The target is the Cyn operon transcriptional activator from Pseudomonadota, possibly just one domain of it: MERLKRMSVFAKVVELGSFTAAARQLQMSVSSISQTVAKLEDDLQVKLLNRSTRSLGLTEAGKIYYQGCRRMLYEAPGGA

The starting binder is an antibody Fv, numbered sequentially along each chain: VH: QVQLVQSGAELKKPGASVKLSCKASGYTFTRYEISWVKQATGQGLEWIGEIDPYNDNTYYNEKFKGRATLTADKSTSTAYMELRSLRSEDSAVYFCARRFVNTPFDIWGTGTTVTVSS VL: DIQMTQSPSSLSASVGDRVTITCKASDHIDGDLAWYQQKPGQAPRLLISGASDLETGVPSRFSGSGTGKDYTLTISSLQPEDFATYYCQQYRELPLTFGGGTKVEIK

Predicted structure:
Amino acid sequence: MERLKRMSVFAKVVELGSFTAAARQLQMSVSSISQTVAKLEDDLQVKLLNRSTRSLGLTEAGKIYYQGCRRMLYEAPGGA
Amino acid sequence: QVQLVQSGAELKKPGASVKLSCKASGYTFTRYEISWVKQATGQGLEWIGEIDPYNDNTYYNEKFKGRATLTADKSTSTAYMELRSLRSEDSAVYFCARRFVNTPFDIWGTGTTVTVSS
Amino acid sequence: DIQMTQSPSSLSASVGDRVTITCKASDHIDGDLAWYQQKPGQAPRLLISGASDLETGVPSRFSGSGTGKDYTLTISSLQPEDFATYYCQQYRELPLTFGGGTKVEIK
């Protein structure tokens, strides 16, 4: 469940392209969003997000992981 | 406790170089980016650039590109900024500060005063 | 580059006053706006991220609001420790840019 929460948060950030927008929709603080994504990257030992100059972007690992998150979330029991 | 401790004050002549240090403790150094910010006496804040210690990627404010060099040493959890060809306008307090992607600076260093005088 | 225009540059106020500081971005930053407090001889301190999210340990008398390009920091009842300089900063894109600052002084 903790991993599914982190995956959900990451997926929402990617969908909305913003930590601030994800924070508003998930009713979390920006700090909580950043800590969640940082913990996910730490556990995976990769970077998922680029430090983009214009918008939040995915690394190659991030693209692959995001697609996995979408499959898990659409088929996960919590999808009800 | 998370902190960034910076090196001591520097007195330099025009044309010299200075290399400032910023030692991180209390967190995983490679998880956050380190930026450097200039504040001249009685002036506002100006972003110089940042380094991602995970992969050593750097990003520079165009105003400082070619004169500033950012590096990081993972083994000592220390970020460095070298500023070359110093001018009197470079006299300022220089801060390091950390951030995660798409977030602001939550921890700032103690600041290092650089004085460039002829 | 996104320019941040902060106003006023200074203001005088008394303890207990309501203080409002504004910050305008030259392009949409979609709430990626922070507020910092800086006292003389100290590093800046993060007060607010995401335009309105108070950082841990920041008193509730501080609040932030705004959308698009226009943002506001409000101190609902000024306290003696709030006399400082305040900066806004966008973190939507590089280069990161700050407002010019607002010095809040004792009236």

The site spans the target's helices from Phe19 to Asp42 and the strands and loops running on to Leu56. It offers hydrophobic side chains, such as Phe19 and Leu49, beside basic Lys47, Arg51 and Arg54. Every structure and outcome here is computed, not measured. Each design modifies the incumbent, the best one so far.

Do tryptophan in place of heavy-chain Glu33 and isoleucine in place of heavy-chain Phe100 make the binder less effective? Yes, far less, the prediction says. Glu33 lay against the target's Arg51, and Phe100 covered its Phe19, Ser34, Val37 and Ala38. No reliable binding arrangement emerges afterward, and neither substitution can be blamed separately.

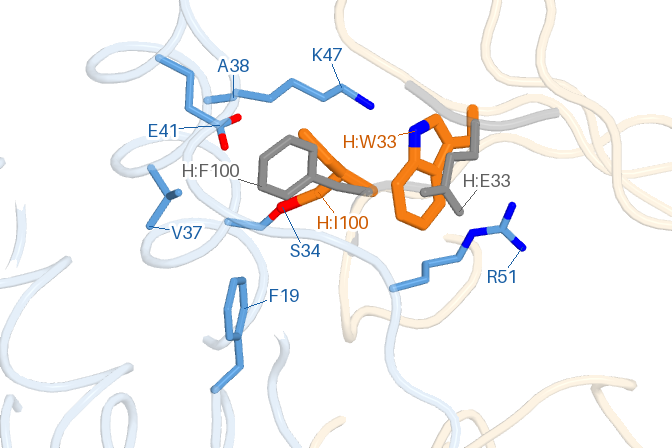
Heavy-chain Trp33 and Ile100 near target Phe19, Val37 and Arg51, with old side chains gray, new ones orange and target residues blue. Each close-up shows one of several predicted models, with close polar atoms joined by dashes; the text goes by what most predictions agree on, which may be fewer bonds.

Are glycine in place of light-chain Ser49 and serine in place of light-chain Gly50 likely to strengthen binding? No, they are predicted to weaken it. Framework position 49 loses its faint touch on the target's Val30, while Ser50 gains hydrogen bonds to its Thr20 and Arg24. Heavy-chain Arg31 loses its salt bridge to target Asp42, so the new bonds may come at a cost elsewhere.

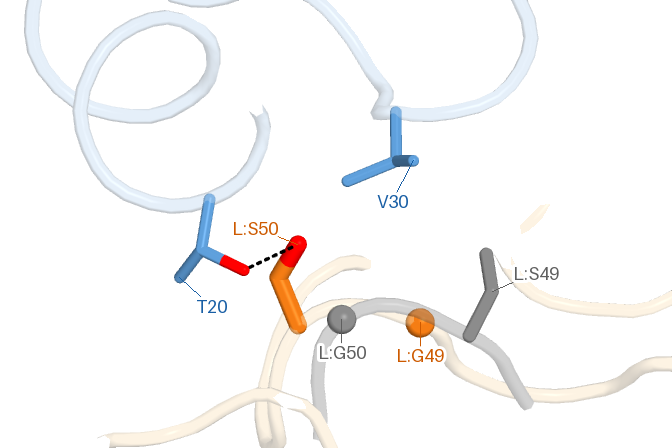
Light-chain Gly49 and Ser50 with target Thr20 and Val30.

What do glutamate in place of heavy-chain Asp52 and aspartate in place of light-chain Glu55 do to binding? Nothing notable; predicted binding holds steady. The longer acid at 52 switches its salt bridge from the target's Lys47 to Arg51, plausibly an even trade. Position 55 still only grazes target Ser31.

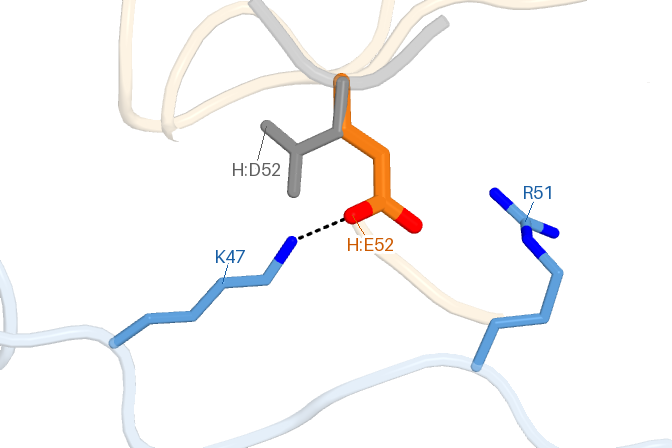
Glutamate replacing heavy-chain Asp52, with target Lys47 and Arg51.

Will histidine in place of heavy-chain Tyr54 let the binder engage more strongly? No, about as strongly in the model. Both rings rest against the target's Lys47, so either seems adequate for that contact.

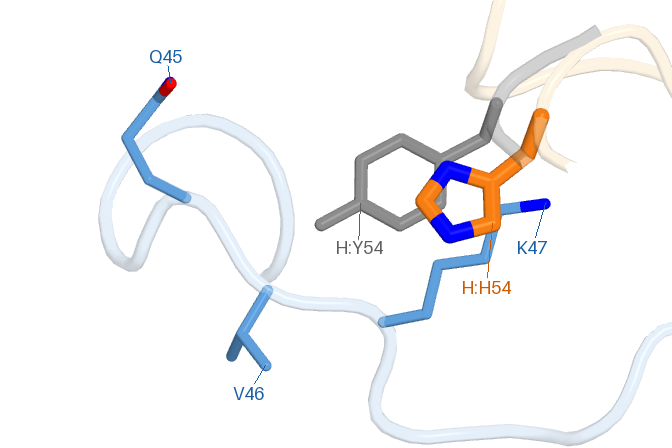
Histidine replacing heavy-chain Tyr54, beside target Val46 and Lys47.

Which direction does affinity move with glycine in place of light-chain Ala51? Nowhere; the computed affinity stays put. The alanine only brushed the target's Arg24, so glycine, with no lasting contact, probably gives up little.

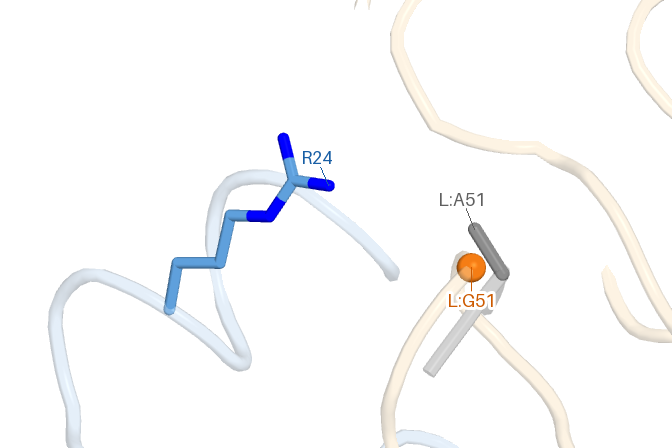
Glycine replacing light-chain Ala51, near target Arg24.

Does phenylalanine in place of light-chain Tyr91 render the binder less effective? No, it is predicted to be more effective, and this design becomes the incumbent. Tyrosine skimmed the target's Thr20 and Val30; without the hydroxyl, the ring skims only Thr20. Heavy-chain Glu50 gains a salt bridge to target Arg51, but that also appeared in designs that did not improve, so the contacts leave the gain unexplained.

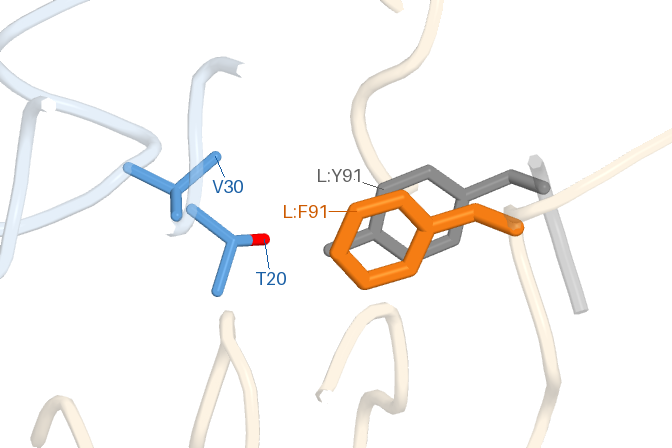
Phenylalanine replacing light-chain Tyr91, with target Thr20 and Val30.

Are tryptophan in place of heavy-chain Asn102 and asparagine in place of light-chain Asp32 likely to strengthen binding? No, the model expects much weaker binding. Asn102 lightly touched the target's Phe19, Arg51, Ser55 and Leu56, and Asp32 hydrogen-bonded to its Thr20. The altered binder finds no convincing placement, and this pairing cannot show which substitution is responsible.

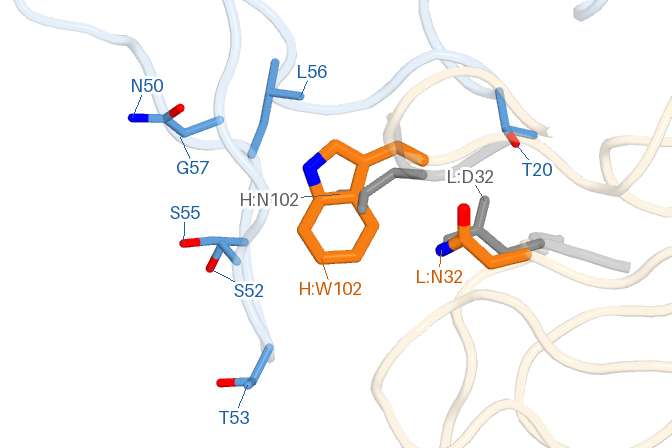
Heavy-chain Trp102 and light-chain Asn32, with target Thr20, Ser55 and Leu56.

What does leucine in place of heavy-chain Arg31 do to binding? It strengthens predicted binding, giving a new incumbent that retains light-chain Phe91. Arginine formed salt bridges with the target's Glu41 and Asp42 and a hydrogen bond to its Val46 backbone. Leucine nestles against the same acids and Lys47, while light-chain Asp53 gains a hydrogen bond to the target's Val30 backbone. Exposed salt bridges often contribute little, and covering the carbon portions of these side chains may be worth more.

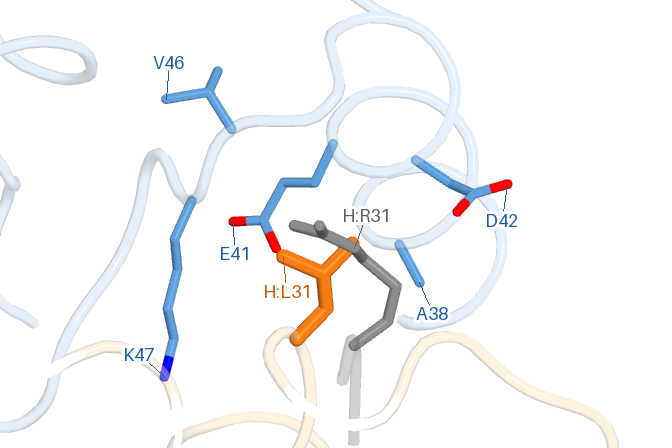
Leucine replacing heavy-chain Arg31, among target Glu41, Asp42 and Lys47.

Will tryptophan in place of heavy-chain Asn102, on its own, let the binder engage more strongly? No, far less strongly, by prediction. In this incumbent, asparagine hydrogen-bonds to the target's Arg51 and touches Leu56. Tryptophan keeps Leu56 but loses that bond and lies toward target Gly17 and Ser18, suggesting that the bulky ring is poorly accommodated in these surroundings.

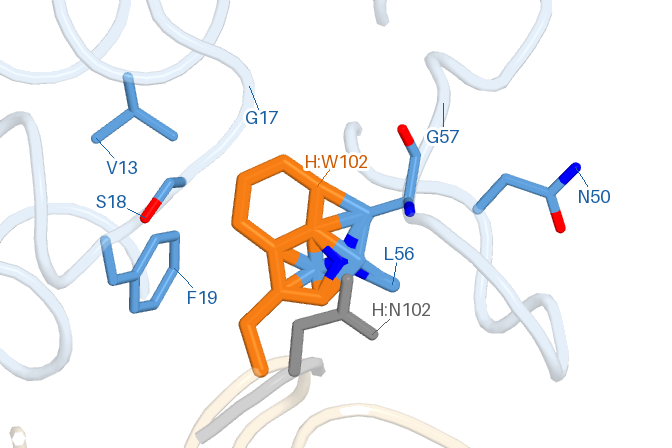
Tryptophan replacing heavy-chain Asn102, near target Gly17, Ser18 and Leu56.

Which way does affinity move with tyrosine in place of heavy-chain Phe100 and aspartate in place of light-chain Gly31? It stays about level in the model. Tyrosine keeps the ring's contacts and adds a hydrogen bond to the target's Glu41. Position 31 goes from grazing target Thr20 to a salt bridge with Arg24. The cost of shedding water may offset these polar additions.

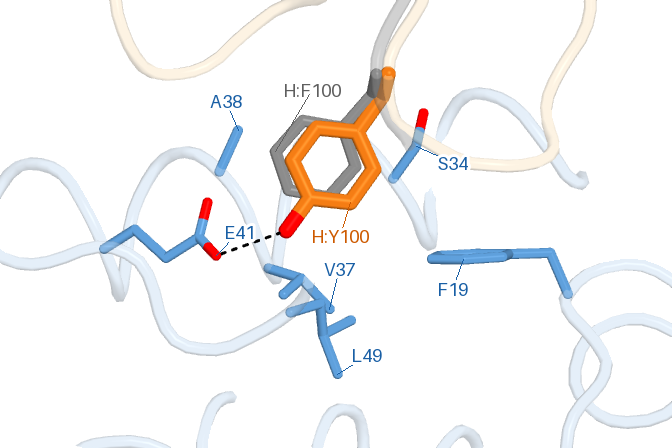
Tyrosine replacing heavy-chain Phe100, against target Phe19, Val37 and Glu41.

Do tryptophan in place of heavy-chain Asn102 and aspartate in place of light-chain Leu94 make the binder less effective? No, more effective in the prediction, and both join the incumbent. Leu94 merely leaned on the target's Arg51; aspartate forms a salt bridge with it and a backbone hydrogen bond with Thr53. Trp102 gives up asparagine's bond to Arg51 but now lies along the target's Arg51 and Thr53 through Leu56, hydrogen-bonding to the Ser55 backbone. Since tryptophan alone fared badly, Asp94 may hold this target loop where the ring can use it. Asp94 is never tested alone.

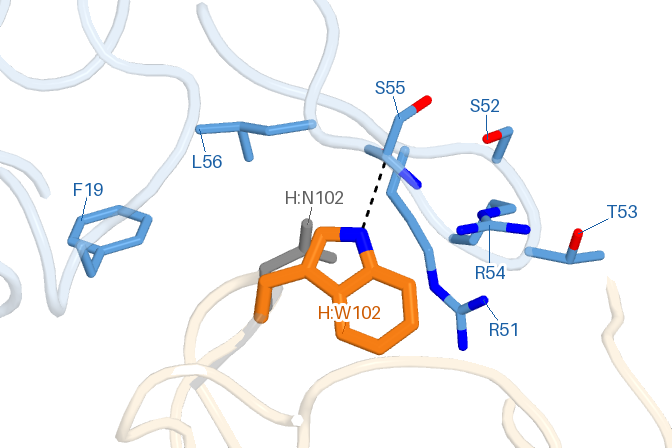
Tryptophan replacing heavy-chain Asn102, along the target's Arg51 to Leu56 stretch.

Is phenylalanine in place of heavy-chain Val101 likely to strengthen binding? No, it is expected to weaken it greatly. Valine fits among the target's Phe19, Leu49, Arg51 and Leu56. Phenylalanine trades Arg51 and Leu56 for Lys47 and Asn50, and heavy-chain Glu33 loses its salt bridges to target Lys47 and Arg51. The ring is probably too large for this niche.

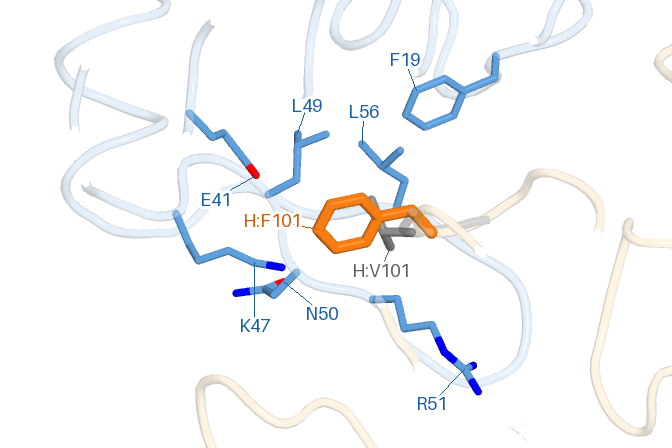
Phenylalanine replacing heavy-chain Val101, among target Phe19, Lys47, Leu49 and Leu56.

What do methionine in place of heavy-chain Tyr32 and phenylalanine in place of heavy-chain Tyr54 do to binding? They sharply weaken it in the model. Position 32 loses a marginal contact with the target's Ala38, while 54 stays against its Val46 and Lys47. Heavy-chain Glu33 and Tyr59 lose their bonds to target Arg51, hinting at shifted loops, though neither substitution is isolated.

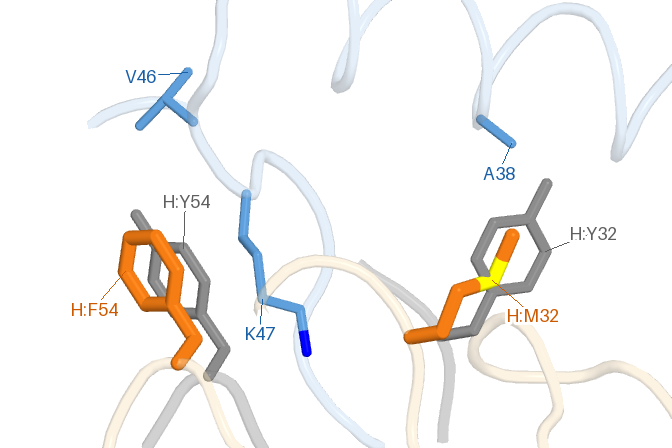
Heavy-chain Met32 and Phe54, with target Ala38, Val46 and Lys47.

Will tyrosine in place of light-chain Asp30 let the binder engage more strongly? No, predicted binding falls. The backbone hydrogen bond from position 30 to the target's Arg24 disappears, and tyrosine only brushes its Thr20. Heavy-chain Glu33, Phe100 and Val101 also lose contacts, so the disturbance seems to spread.

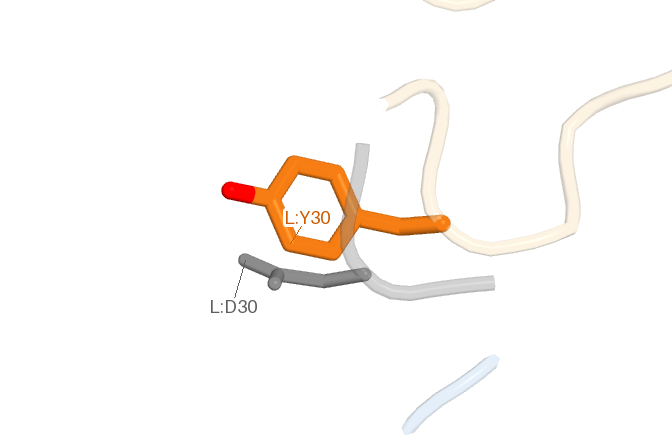
Tyrosine replacing light-chain Asp30, with no target residue close enough to be drawn.

Where does affinity go with alanine in place of light-chain Glu93? Nowhere much, as computed. Alanine still touches the target's Arg54 but cannot form glutamate's salt bridge with it, which therefore appears dispensable.

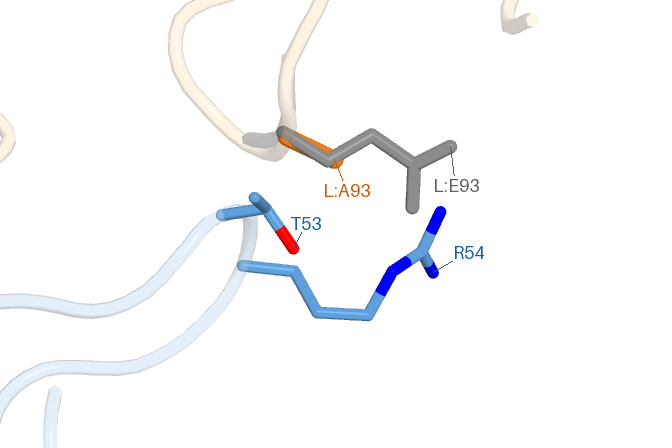
Alanine replacing light-chain Glu93, beside target Thr53 and Arg54.

The best design carries heavy-chain Leu31 and Trp102 with light-chain Phe91 and Asp94. It has a confidently modelled interface and is predicted to bind far better than the starting antibody: VH: QVQLVQSGAELKKPGASVKLSCKASGYTFTLYEISWVKQATGQGLEWIGEIDPYNDNTYYNEKFKGRATLTADKSTSTAYMELRSLRSEDSAVYFCARRFVWTPFDIWGTGTTVTVSS VL: DIQMTQSPSSLSASVGDRVTITCKASDHIDGDLAWYQQKPGQAPRLLISGASDLETGVPSRFSGSGTGKDYTLTISSLQPEDFATYYCQQFREDPLTFGGGTKVEIK

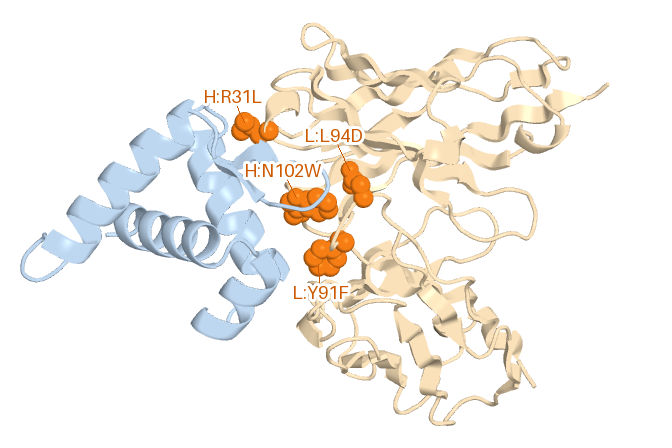
The final complex, target pale blue and binder pale orange, with side chains that differ from the start as orange spheres.

Against this target, the predictions favor a hydrophobic center on the third heavy-chain binding loop: an aromatic ring at 100 over the target's Phe19 and Val37, and compact valine at 101 by its Leu49 and Leu56. Tryptophan at heavy-chain 102 is favored only alongside light-chain Asp94. Around that center, heavy-chain Glu33, Glu50 and Asp52 and light-chain Asp94 supply acids for the target's Lys47 and Arg51. At the edges, the predictions prefer leucine to arginine at heavy-chain 31 and phenylalanine to tyrosine at light-chain 91.

They discourage phenylalanine at heavy-chain 101, tyrosine in place of light-chain Asp30, and unsupported tryptophan at heavy-chain 102. Extra hydrogen bonds or salt bridges at the rim do not by themselves promise stronger predicted binding.